# An antibody Fv against a DUF1488 protein, side chain by side chain

Let's begin with a lysine. It sat in a loop of our target, a DUF1488 family protein from Caballeronia, and both domains of an antibody Fv met around it. Nothing here was measured: every structure and every effect on binding was a computed prediction.

The target: MSADQRGVTFVLASKYGSVECTILRATLEACFWLPPNADDAKTLKIFHDGADRIQAIALRKLLAHPAARLELTTADFLRG

The starting Fv: VH: QVQLVESGPGRVKPSQTLSLTCTVSGDSISSSDNQWNWIRQPAGKELEWIGRIFAGDRTNYNPSLKSRVTISVDRSKNEFSLTLNSVTAADTAVYFCGRESGDGFIDYWGQGTLVTVSS VL: AIQMTQSPSTLSASVGDRVTITCRASQDIYGFLAWYQQKPGKAPKLLIYDASTLESGVPTRFSGSGSGTEFTLTISSLQPDDFASYYCQQVVTEDTFGRGTKVEIK

Predicted complex (target, then binder):
Amino acid sequence: MSADQRGVTFVLASKYGSVECTILRATLEACFWLPPNADDAKTLKIFHDGADRIQAIALRKLLAHPAARLELTTADFLRG
Amino acid sequence: QVQLVESGPGRVKPSQTLSLTCTVSGDSISSSDNQWNWIRQPAGKELEWIGRIFAGDRTNYNPSLKSRVTISVDRSKNEFSLTLNSVTAADTAVYFCGRESGDGFIDYWGQGTLVTVSS
Amino acid sequence: AIQMTQSPSTLSASVGDRVTITCRASQDIYGFLAWYQQKPGKAPKLLIYDASTLESGVPTRFSGSGSGTEFTLTISSLQPDDFASYYCQQVVTEDTFGRGTKVEIK
């Protein structure tokens, strides 16, 4: 798991195997209260605080559309 | 509607290869929306997932069976198949094929076929 | 792998009884759980998916609840057609079924 300017990249363990996932920085800002221009440490903290919801949404997306890599956008979290 | 039908020999000798085919009607196995599964159930025992195949021929197998299992597709016949090598009496079970929905659950099952491993 | 502990293994009940069956997961499966009904000599039939959503055509006396690690299937008033075995399934990691609950006539 790592943070950079794009967002947080992590590995999702699933019944379809291990899938590389990235939650975008914009998604963390819009849906998880990440301050603009937060450093990587703060970004990882926000990710960890929301990890259950992030992982559940990633799993839902993976099951609906199996893929080798996933990108989690604001749209994935809008329905609530 | 969607129907799955298992076919294959009802008896296999120990150490030989079990081969089954699932014929799908009412849906296409070439669709990327669903995955195609094999599940088995020994008499009076729990359901055991064997493996799945995706439209693109990618597979996932139960780790306890992975060394002996192959699942494949024949798109021209709209069928998918199970091969289980080096069978023993422990492989005696009813074998089901199943369609995995986009929610990850099996919404259509075949009626099952009994395979007995005996001399 | 995620272990599913299903209880009870056998349940004796009468027509009209409220029946409750429980599944516990060894780790968080959020709400990714299904319930199946199986009658002797038949394939399983999906009853409930996503922990609480009834599959089309399933009678409303069946309901599912729970999230995280604890899940319950309830039959509000048992009917003769409901004497069967019931299985839970998690779909987060490799498909893992519970050991089943046989609902028998008392």

Residues were numbered sequentially along each chain, with no antibody scheme, and binder residues are marked VH or VL. Our lysine was target Lys15, with Tyr16 beside it. The rest of the site was mainly a helical stretch from Asp52 to Ala64, plus nearby Pro66. A script chose the replacements, making each mutant from the best design so far, which I'll call the working design.

## 1. VH Gly102→Tyr, VH Asp103→Met and VL Phe32→Glu

The first mutant combined VH Gly102→Tyr, VH Asp103→Met and VL Phe32→Glu, and was expected to be a far weaker binder. In CDR-H3, Gly102 had made a backbone hydrogen bond with target Ala64, while Asp103 had grazed target Arg60 and Leu63. Phe32, in CDR-L1, had rested on target Ala56, Leu59, Arg60 and Leu63.

No reliable complex emerged. A carboxylate probably suited that largely nonpolar patch poorly, but we couldn't single out one replacement.

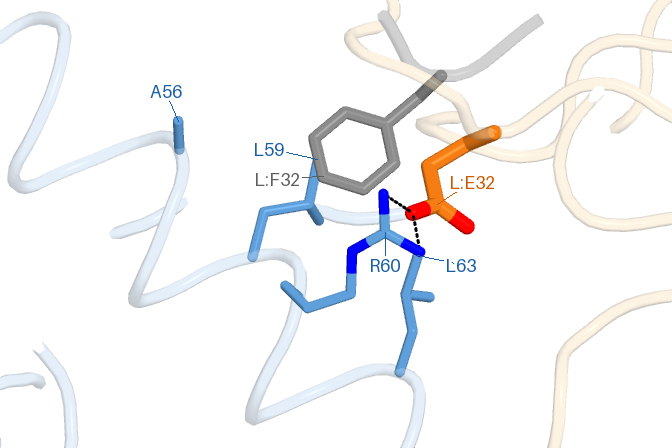
VL Phe32→Glu beside target Ala56, Leu59, Arg60 and Leu63, with the old side chain gray, the new one orange and target residues blue. Each close-up shows one of several predicted models, with close polar atoms joined by dashes; only those that persist from model to model count as bonds in the text.

## 2. VH Gln35→Leu

VH Gln35→Leu, in CDR-H1, brought a large predicted loss. The glutamine had hydrogen-bonded to target Tyr16, which leucine's side chain could not do. The missing polar partner was a plausible cause, although the mutant couldn't be placed on the target with confidence.

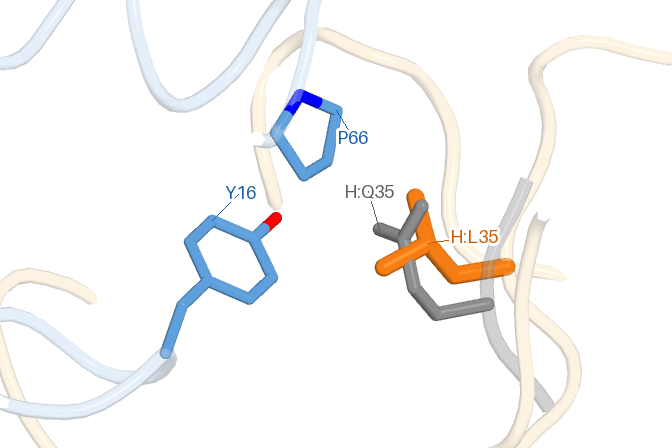
VH Gln35→Leu with target Tyr16 and Pro66.

## 3. VH Gln35→Leu, Asn60→Phe and Gly102→Ser

Together, VH Gln35→Leu, Asn60→Phe and Gly102→Ser were predicted to weaken binding. VH Leu35 and Phe60 both leaned on target Tyr16, but that tyrosine lost the glutamine's hydrogen bond and its packing with VH Arg52. VH Ser102 only brushed target Leu63 and Ala64, without glycine's backbone bond. Curiously, the loss was smaller than with Leu35 alone, for reasons this mutant couldn't separate.

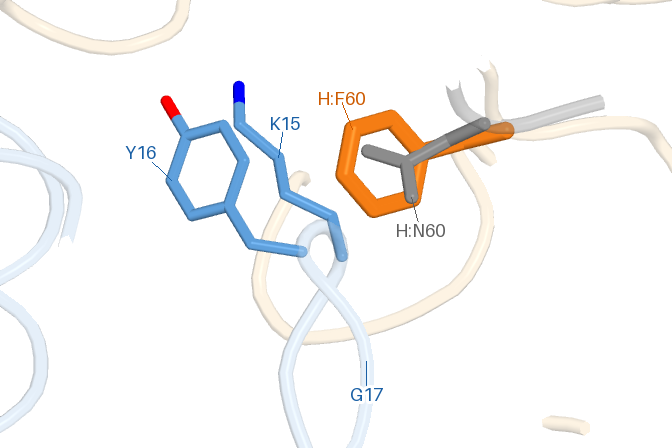
VH Asn60→Phe with target Lys15, Tyr16 and Gly17.

## 4. VL Asp50→Tyr

With VL Asp50→Tyr, the Fv was expected to be a weaker binder. This CDR-L2 aspartate had formed a salt bridge with target Arg60, which the tyrosine scarcely reached. Either the lost charge or the added bulk could have been responsible.

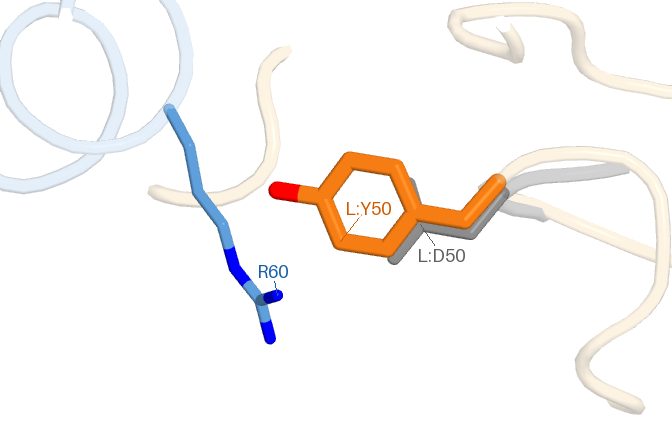
VL Asp50→Tyr with target Arg60.

## 5. VH Asn60→Glu

VH Asn60→Glu, in CDR-H2, gave a predicted loss. Asparagine had only skimmed target Lys15 and Tyr16, whereas glutamate settled against Tyr16, so the contacts didn't explain the result. Perhaps partly burying a charge without a salt bridge cost more than the packing returned.

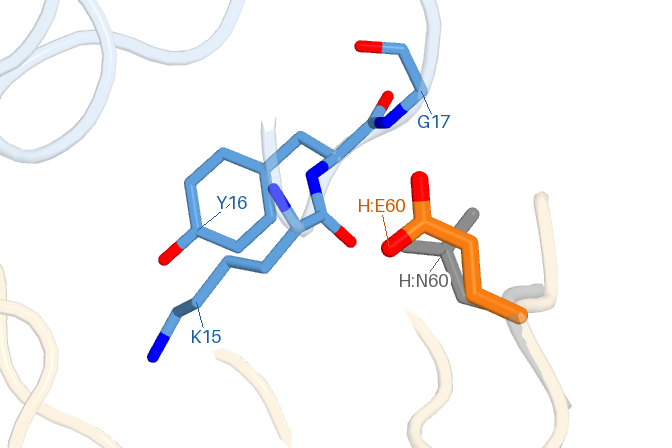
VH Asn60→Glu beside target Lys15, Tyr16 and Gly17.

## 6. VH Arg58→Phe

The replacement VH Arg58→Phe was predicted to weaken binding. From CDR-H2, arginine had hydrogen-bonded to the backbone of target Tyr16, while phenylalanine found no lasting contact. That edge of the loop apparently suited a long, flexible donor better than a nonpolar ring.

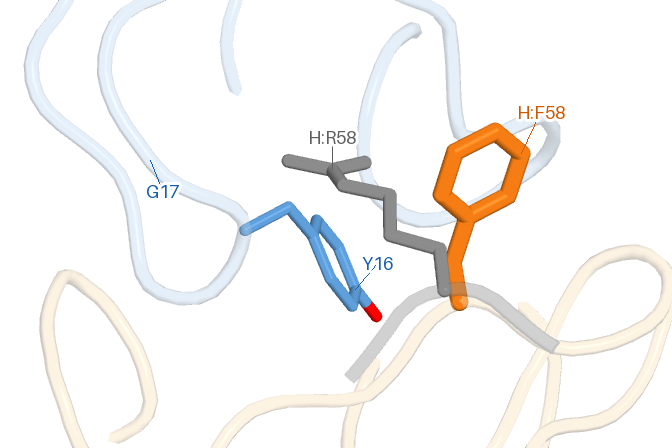
VH Arg58→Phe with target Tyr16 and Gly17.

## 7. VH Phe54→Asn

For VH Phe54→Asn, also in CDR-H2, the result was a predicted loss. The ring had lain against target Tyr16 and Pro66, a natural match for an aromatic side chain, and asparagine engaged neither steadily. The effect spread, too: VH Gln35 traded its hydrogen bond to Tyr16 for simple packing.

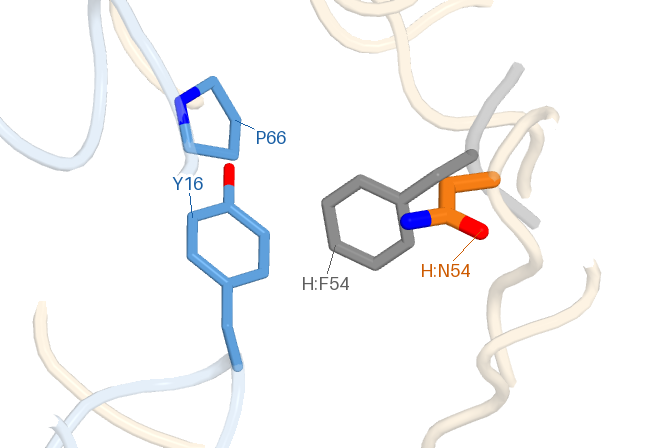
VH Phe54→Asn with target Tyr16 and Pro66.

## 8. VL Thr93→Pro

VL Thr93→Pro, in CDR-L3, was predicted to weaken binding sharply. Threonine had made only light contact with target Ser14 and Lys15, yet the mutant had no dependable bound arrangement. Proline restricts the backbone, and may have disturbed neighbouring VL Val92, whose main chain had hydrogen-bonded to that of Lys15.

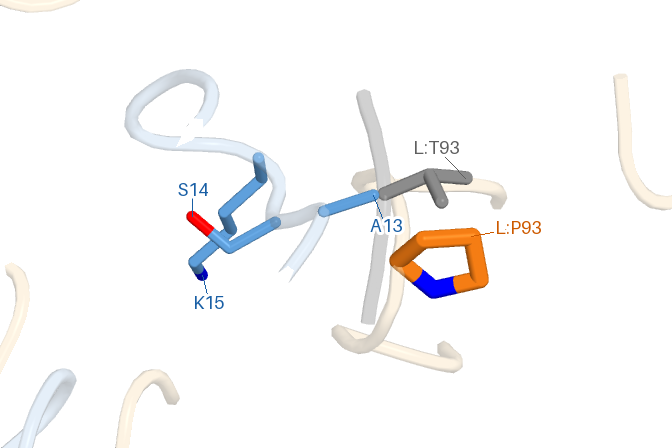
VL Thr93→Pro with target Ala13, Ser14 and Lys15.

## 9. VL Asp50→Gly

VL Asp50→Gly left predicted binding about the same. The salt bridge to target Arg60 vanished, and glycine offered nothing in its place. So the bridge seemed to contribute little overall, and tyrosine's earlier penalty more likely came from its bulk. The working design kept aspartate.

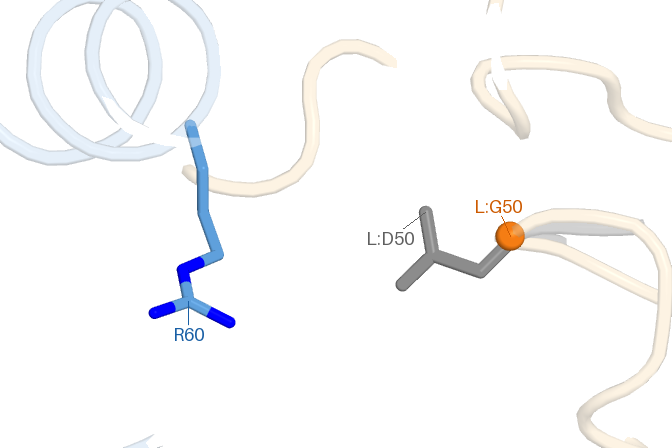
VL Asp50→Gly with target Arg60.

## 10. VH Gln35→Phe, VL Asp50→Thr and VL Thr93→Val

Combining VH Gln35→Phe with VL Asp50→Thr and Thr93→Val produced a large predicted loss. The new side chains could supply neither the hydrogen bond to target Tyr16 nor the salt bridge to Arg60, and the complex was too uncertain to read. Earlier mutants made VH position 35 a suspect, but this one couldn't confirm it.

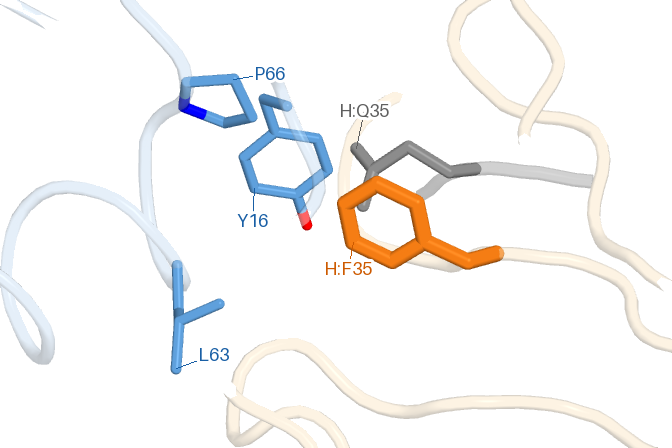
VH Gln35→Phe with target Tyr16, Leu63 and Pro66.

## 11. VH Glu100→Gln

The VH Glu100→Gln mutant was expected to be a weaker binder. This CDR-H3 glutamate had formed a salt bridge with target Lys15 while hydrogen-bonding and packing with Tyr16. Glutamine, similar in shape but neutral, hardly met either.

Around it, VH Gly104 lost its bond to Lys15, VH Arg52 came away from Tyr16, and VH Arg58 shifted its bond from the backbone of Tyr16 to that of target Pro66. The charge appeared to organize a whole network.

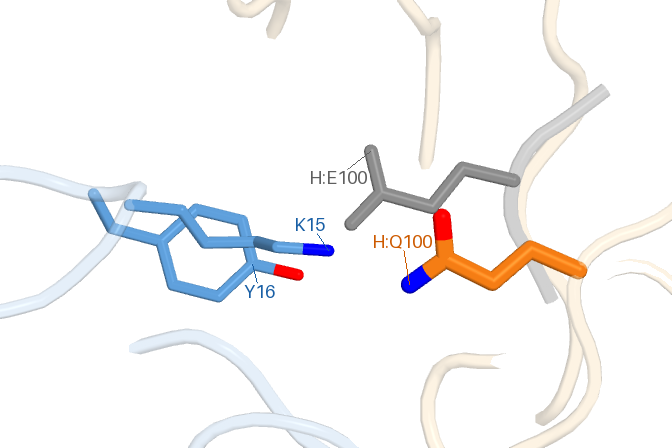
VH Glu100→Gln with target Lys15 and Tyr16.

## 12. VH Asp103→Asn

The VH Asp103→Asn mutant was expected to be a stronger binder, and it replaced the starting Fv as the working design. Aspartate had grazed target Arg60 and Leu63, and asparagine grazed only Leu63. Those contacts didn't account for the gain, though a neutral amide may have been easier to accommodate beside a leucine.

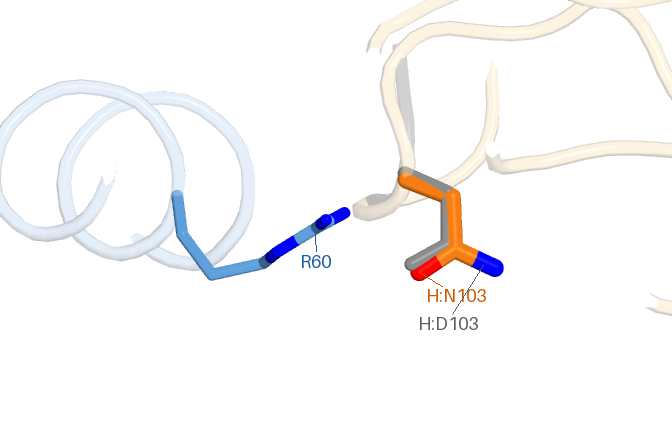
VH Asp103→Asn with target Arg60.

## 13. VL Asp50→Tyr

On this new background, VL Asp50→Tyr was predicted to weaken binding, as before. This time the ring did lie against target Arg60, in place of the salt bridge. Since glycine had been tolerated, the likelier reading was still that a large ring fitted poorly here.

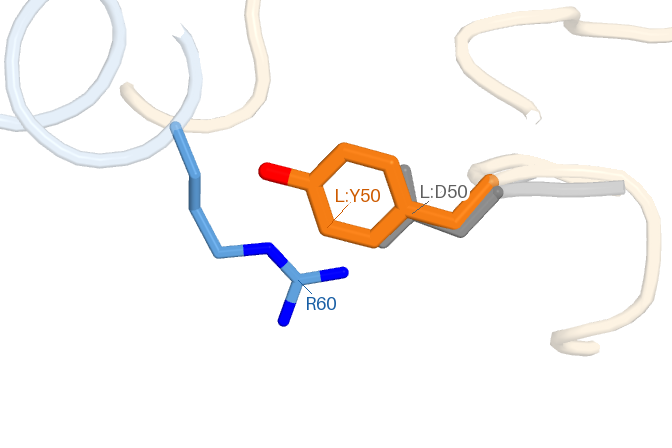
VL Asp50→Tyr beside target Arg60.

## 14. VL Thr93→Leu

VL Thr93→Leu brought a predicted gain and joined VH Asn103 in the working design. Where threonine had skimmed target Ser14 and Lys15, leucine nestled against Ala13 and Ser14. Its longer, nonpolar side chain presumably covered surface that threonine couldn't reach, without proline's constraint on the backbone.

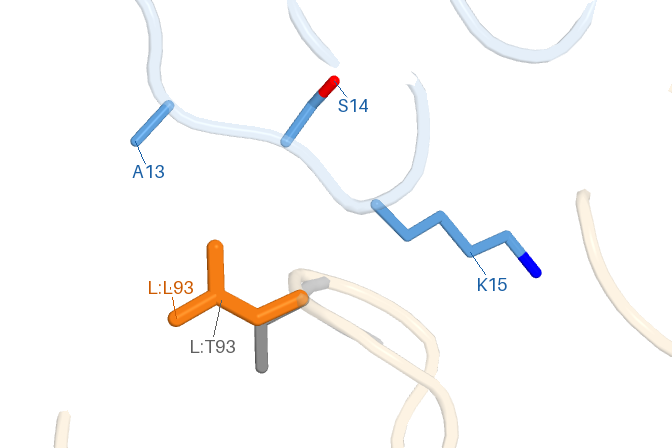
VL Thr93→Leu with target Ala13, Ser14 and Lys15.

## 15. VH Arg58→Tyr, Gly102→Ile and Gly104→Gln

A mutant carrying VH Arg58→Tyr, Gly102→Ile and Gly104→Gln was expected to be a much weaker binder. The original residues had hydrogen-bonded to target Tyr16, Ala64 and Lys15 respectively, the glycines through their backbones. No trustworthy structure resulted. Adding side chains to both glycines may have crowded or reshaped CDR-H3, but the three effects were inseparable.

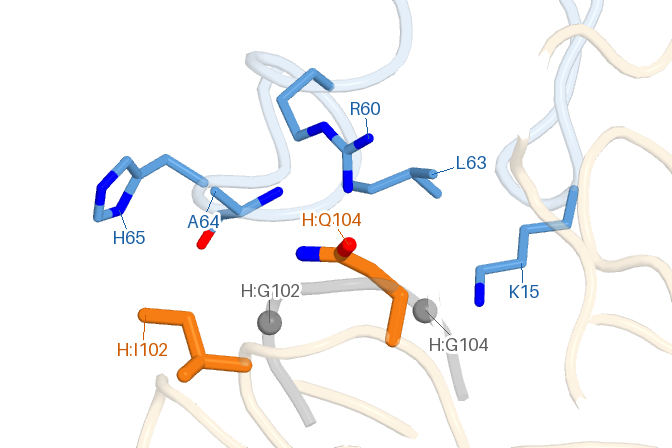
VH Gly104→Gln and Gly102→Ile with target Lys15, Arg60, Leu63, Ala64 and His65.

## 16. VH Phe105→Tyr, VL Asp28→Leu and VL Asp95→Glu

VH Phe105→Tyr, VL Asp28→Leu and VL Asp95→Glu were together predicted to strengthen binding, and all three entered the working design. In CDR-L1, Leu28 lightly touched target Asp52, where two negative charges had been close. In CDR-L3, Glu95 kept the salt bridge to target Lys15 and added packing against it. VL Tyr30 also gained packing with target Gln55, while VH position 105 had no steady contact before or after.

Less repulsion and a snugger fit around the lysine were both plausible, but no replacement was tested alone.

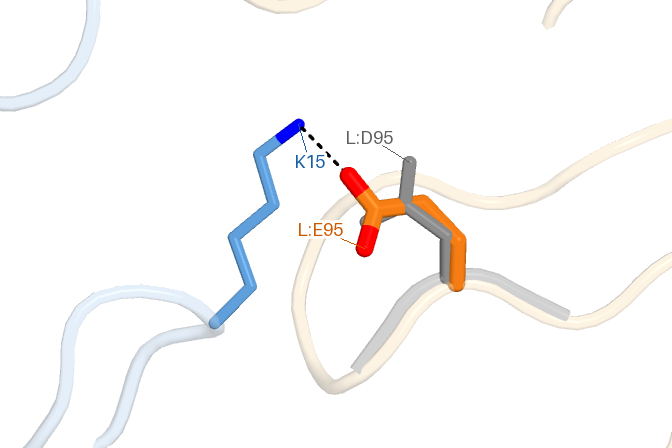
VL Asp95→Glu with target Lys15.

## 17. VL Tyr30→Pro

VL Tyr30→Pro led to a large predicted loss. This CDR-L1 tyrosine had stretched across target Asp52, Gln55 and Ala56 and hydrogen-bonded to Gln55. Proline kept only a faint contact with Ala56. It was probably too short to cover the helix, and may also have bent the binder's loop.

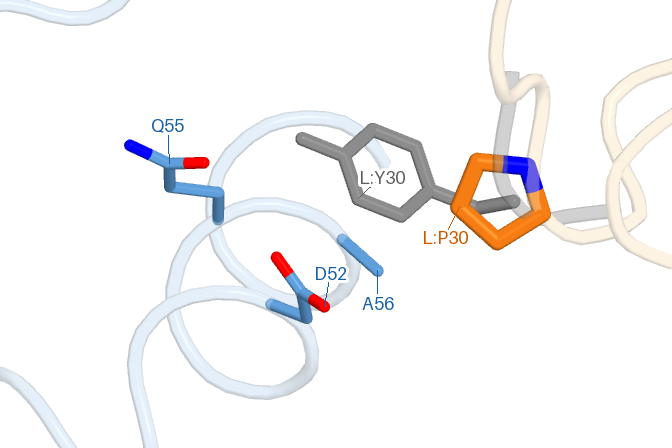
VL Tyr30→Pro with target Asp52, Gln55 and Ala56.

## 18. VL Leu93→Asp

VL Leu93→Asp was predicted to weaken binding greatly. Close packing on target Ala13 and Ser14 gave way to glancing contact with Ser14 and Lys15, and VL Tyr30 lost its packing with target Gln55. Despite the nearby lysine, aspartate formed no salt bridge, suggesting that this spot favored nonpolar cover over another acid. Leucine stayed.

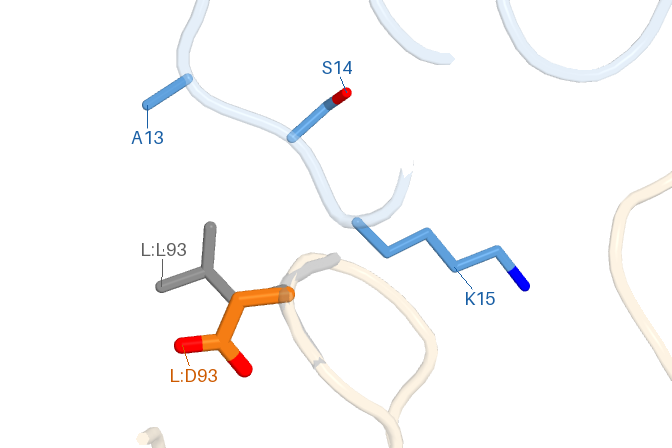
VL Leu93→Asp with target Ala13, Ser14 and Lys15.

## The resulting design and what the target wanted

The best design overall was mutant 16, expected to be a far stronger binder than the start. It carried VH Asp103→Asn and Phe105→Tyr, with VL Asp28→Leu, Thr93→Leu and Asp95→Glu, and its interface was modelled with confidence.

Its sequence: VH: QVQLVESGPGRVKPSQTLSLTCTVSGDSISSSDNQWNWIRQPAGKELEWIGRIFAGDRTNYNPSLKSRVTISVDRSKNEFSLTLNSVTAADTAVYFCGRESGNGYIDYWGQGTLVTVSS VL: AIQMTQSPSTLSASVGDRVTITCRASQLIYGFLAWYQQKPGKAPKLLIYDASTLESGVPTRFSGSGSGTEFTLTISSLQPDDFASYYCQQVVLEETFGRGTKVEIK

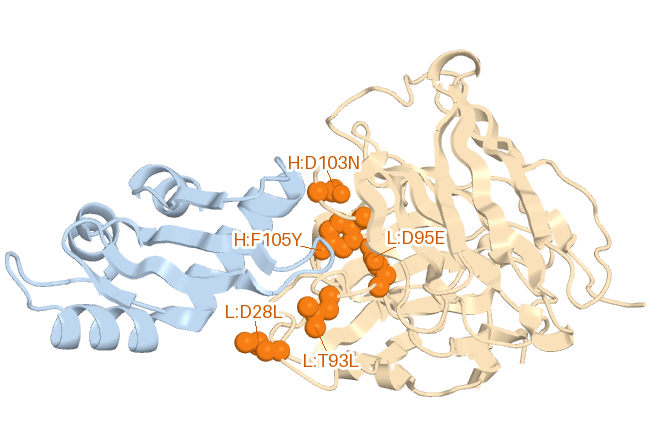
The whole final complex, with the target pale blue, the binder pale orange and side chains that differ from the start as orange spheres.

So what did the predictions favor? Around target Lys15, they favored acids at VH 100 and VL 95, supported by backbone hydrogen bonds from VH Gly104 and VL Val92. Around target Tyr16, they favored polar partners at VH Gln35, Glu100 and Arg58, and an aromatic ring at VH 54, with VH Arg52 lying against both target residues.

Along the helix, the favored design kept the rings of VL Tyr30 and Phe32 and the backbone bond from VH Gly102, although the latter two were only replaced in combinations. At the edges, the predictions favored leucine at VL 93, a neutral amide at VH 103 and, less certainly, no acid at VL 28 facing target Asp52. The salt bridge to target Arg60 appeared optional.

They argued against proline at VL 30 or 93, aspartate at VL 93, glutamate at VH 60, tyrosine at VL 50, and exchanging the polar partners of target Tyr16 for nonpolar side chains.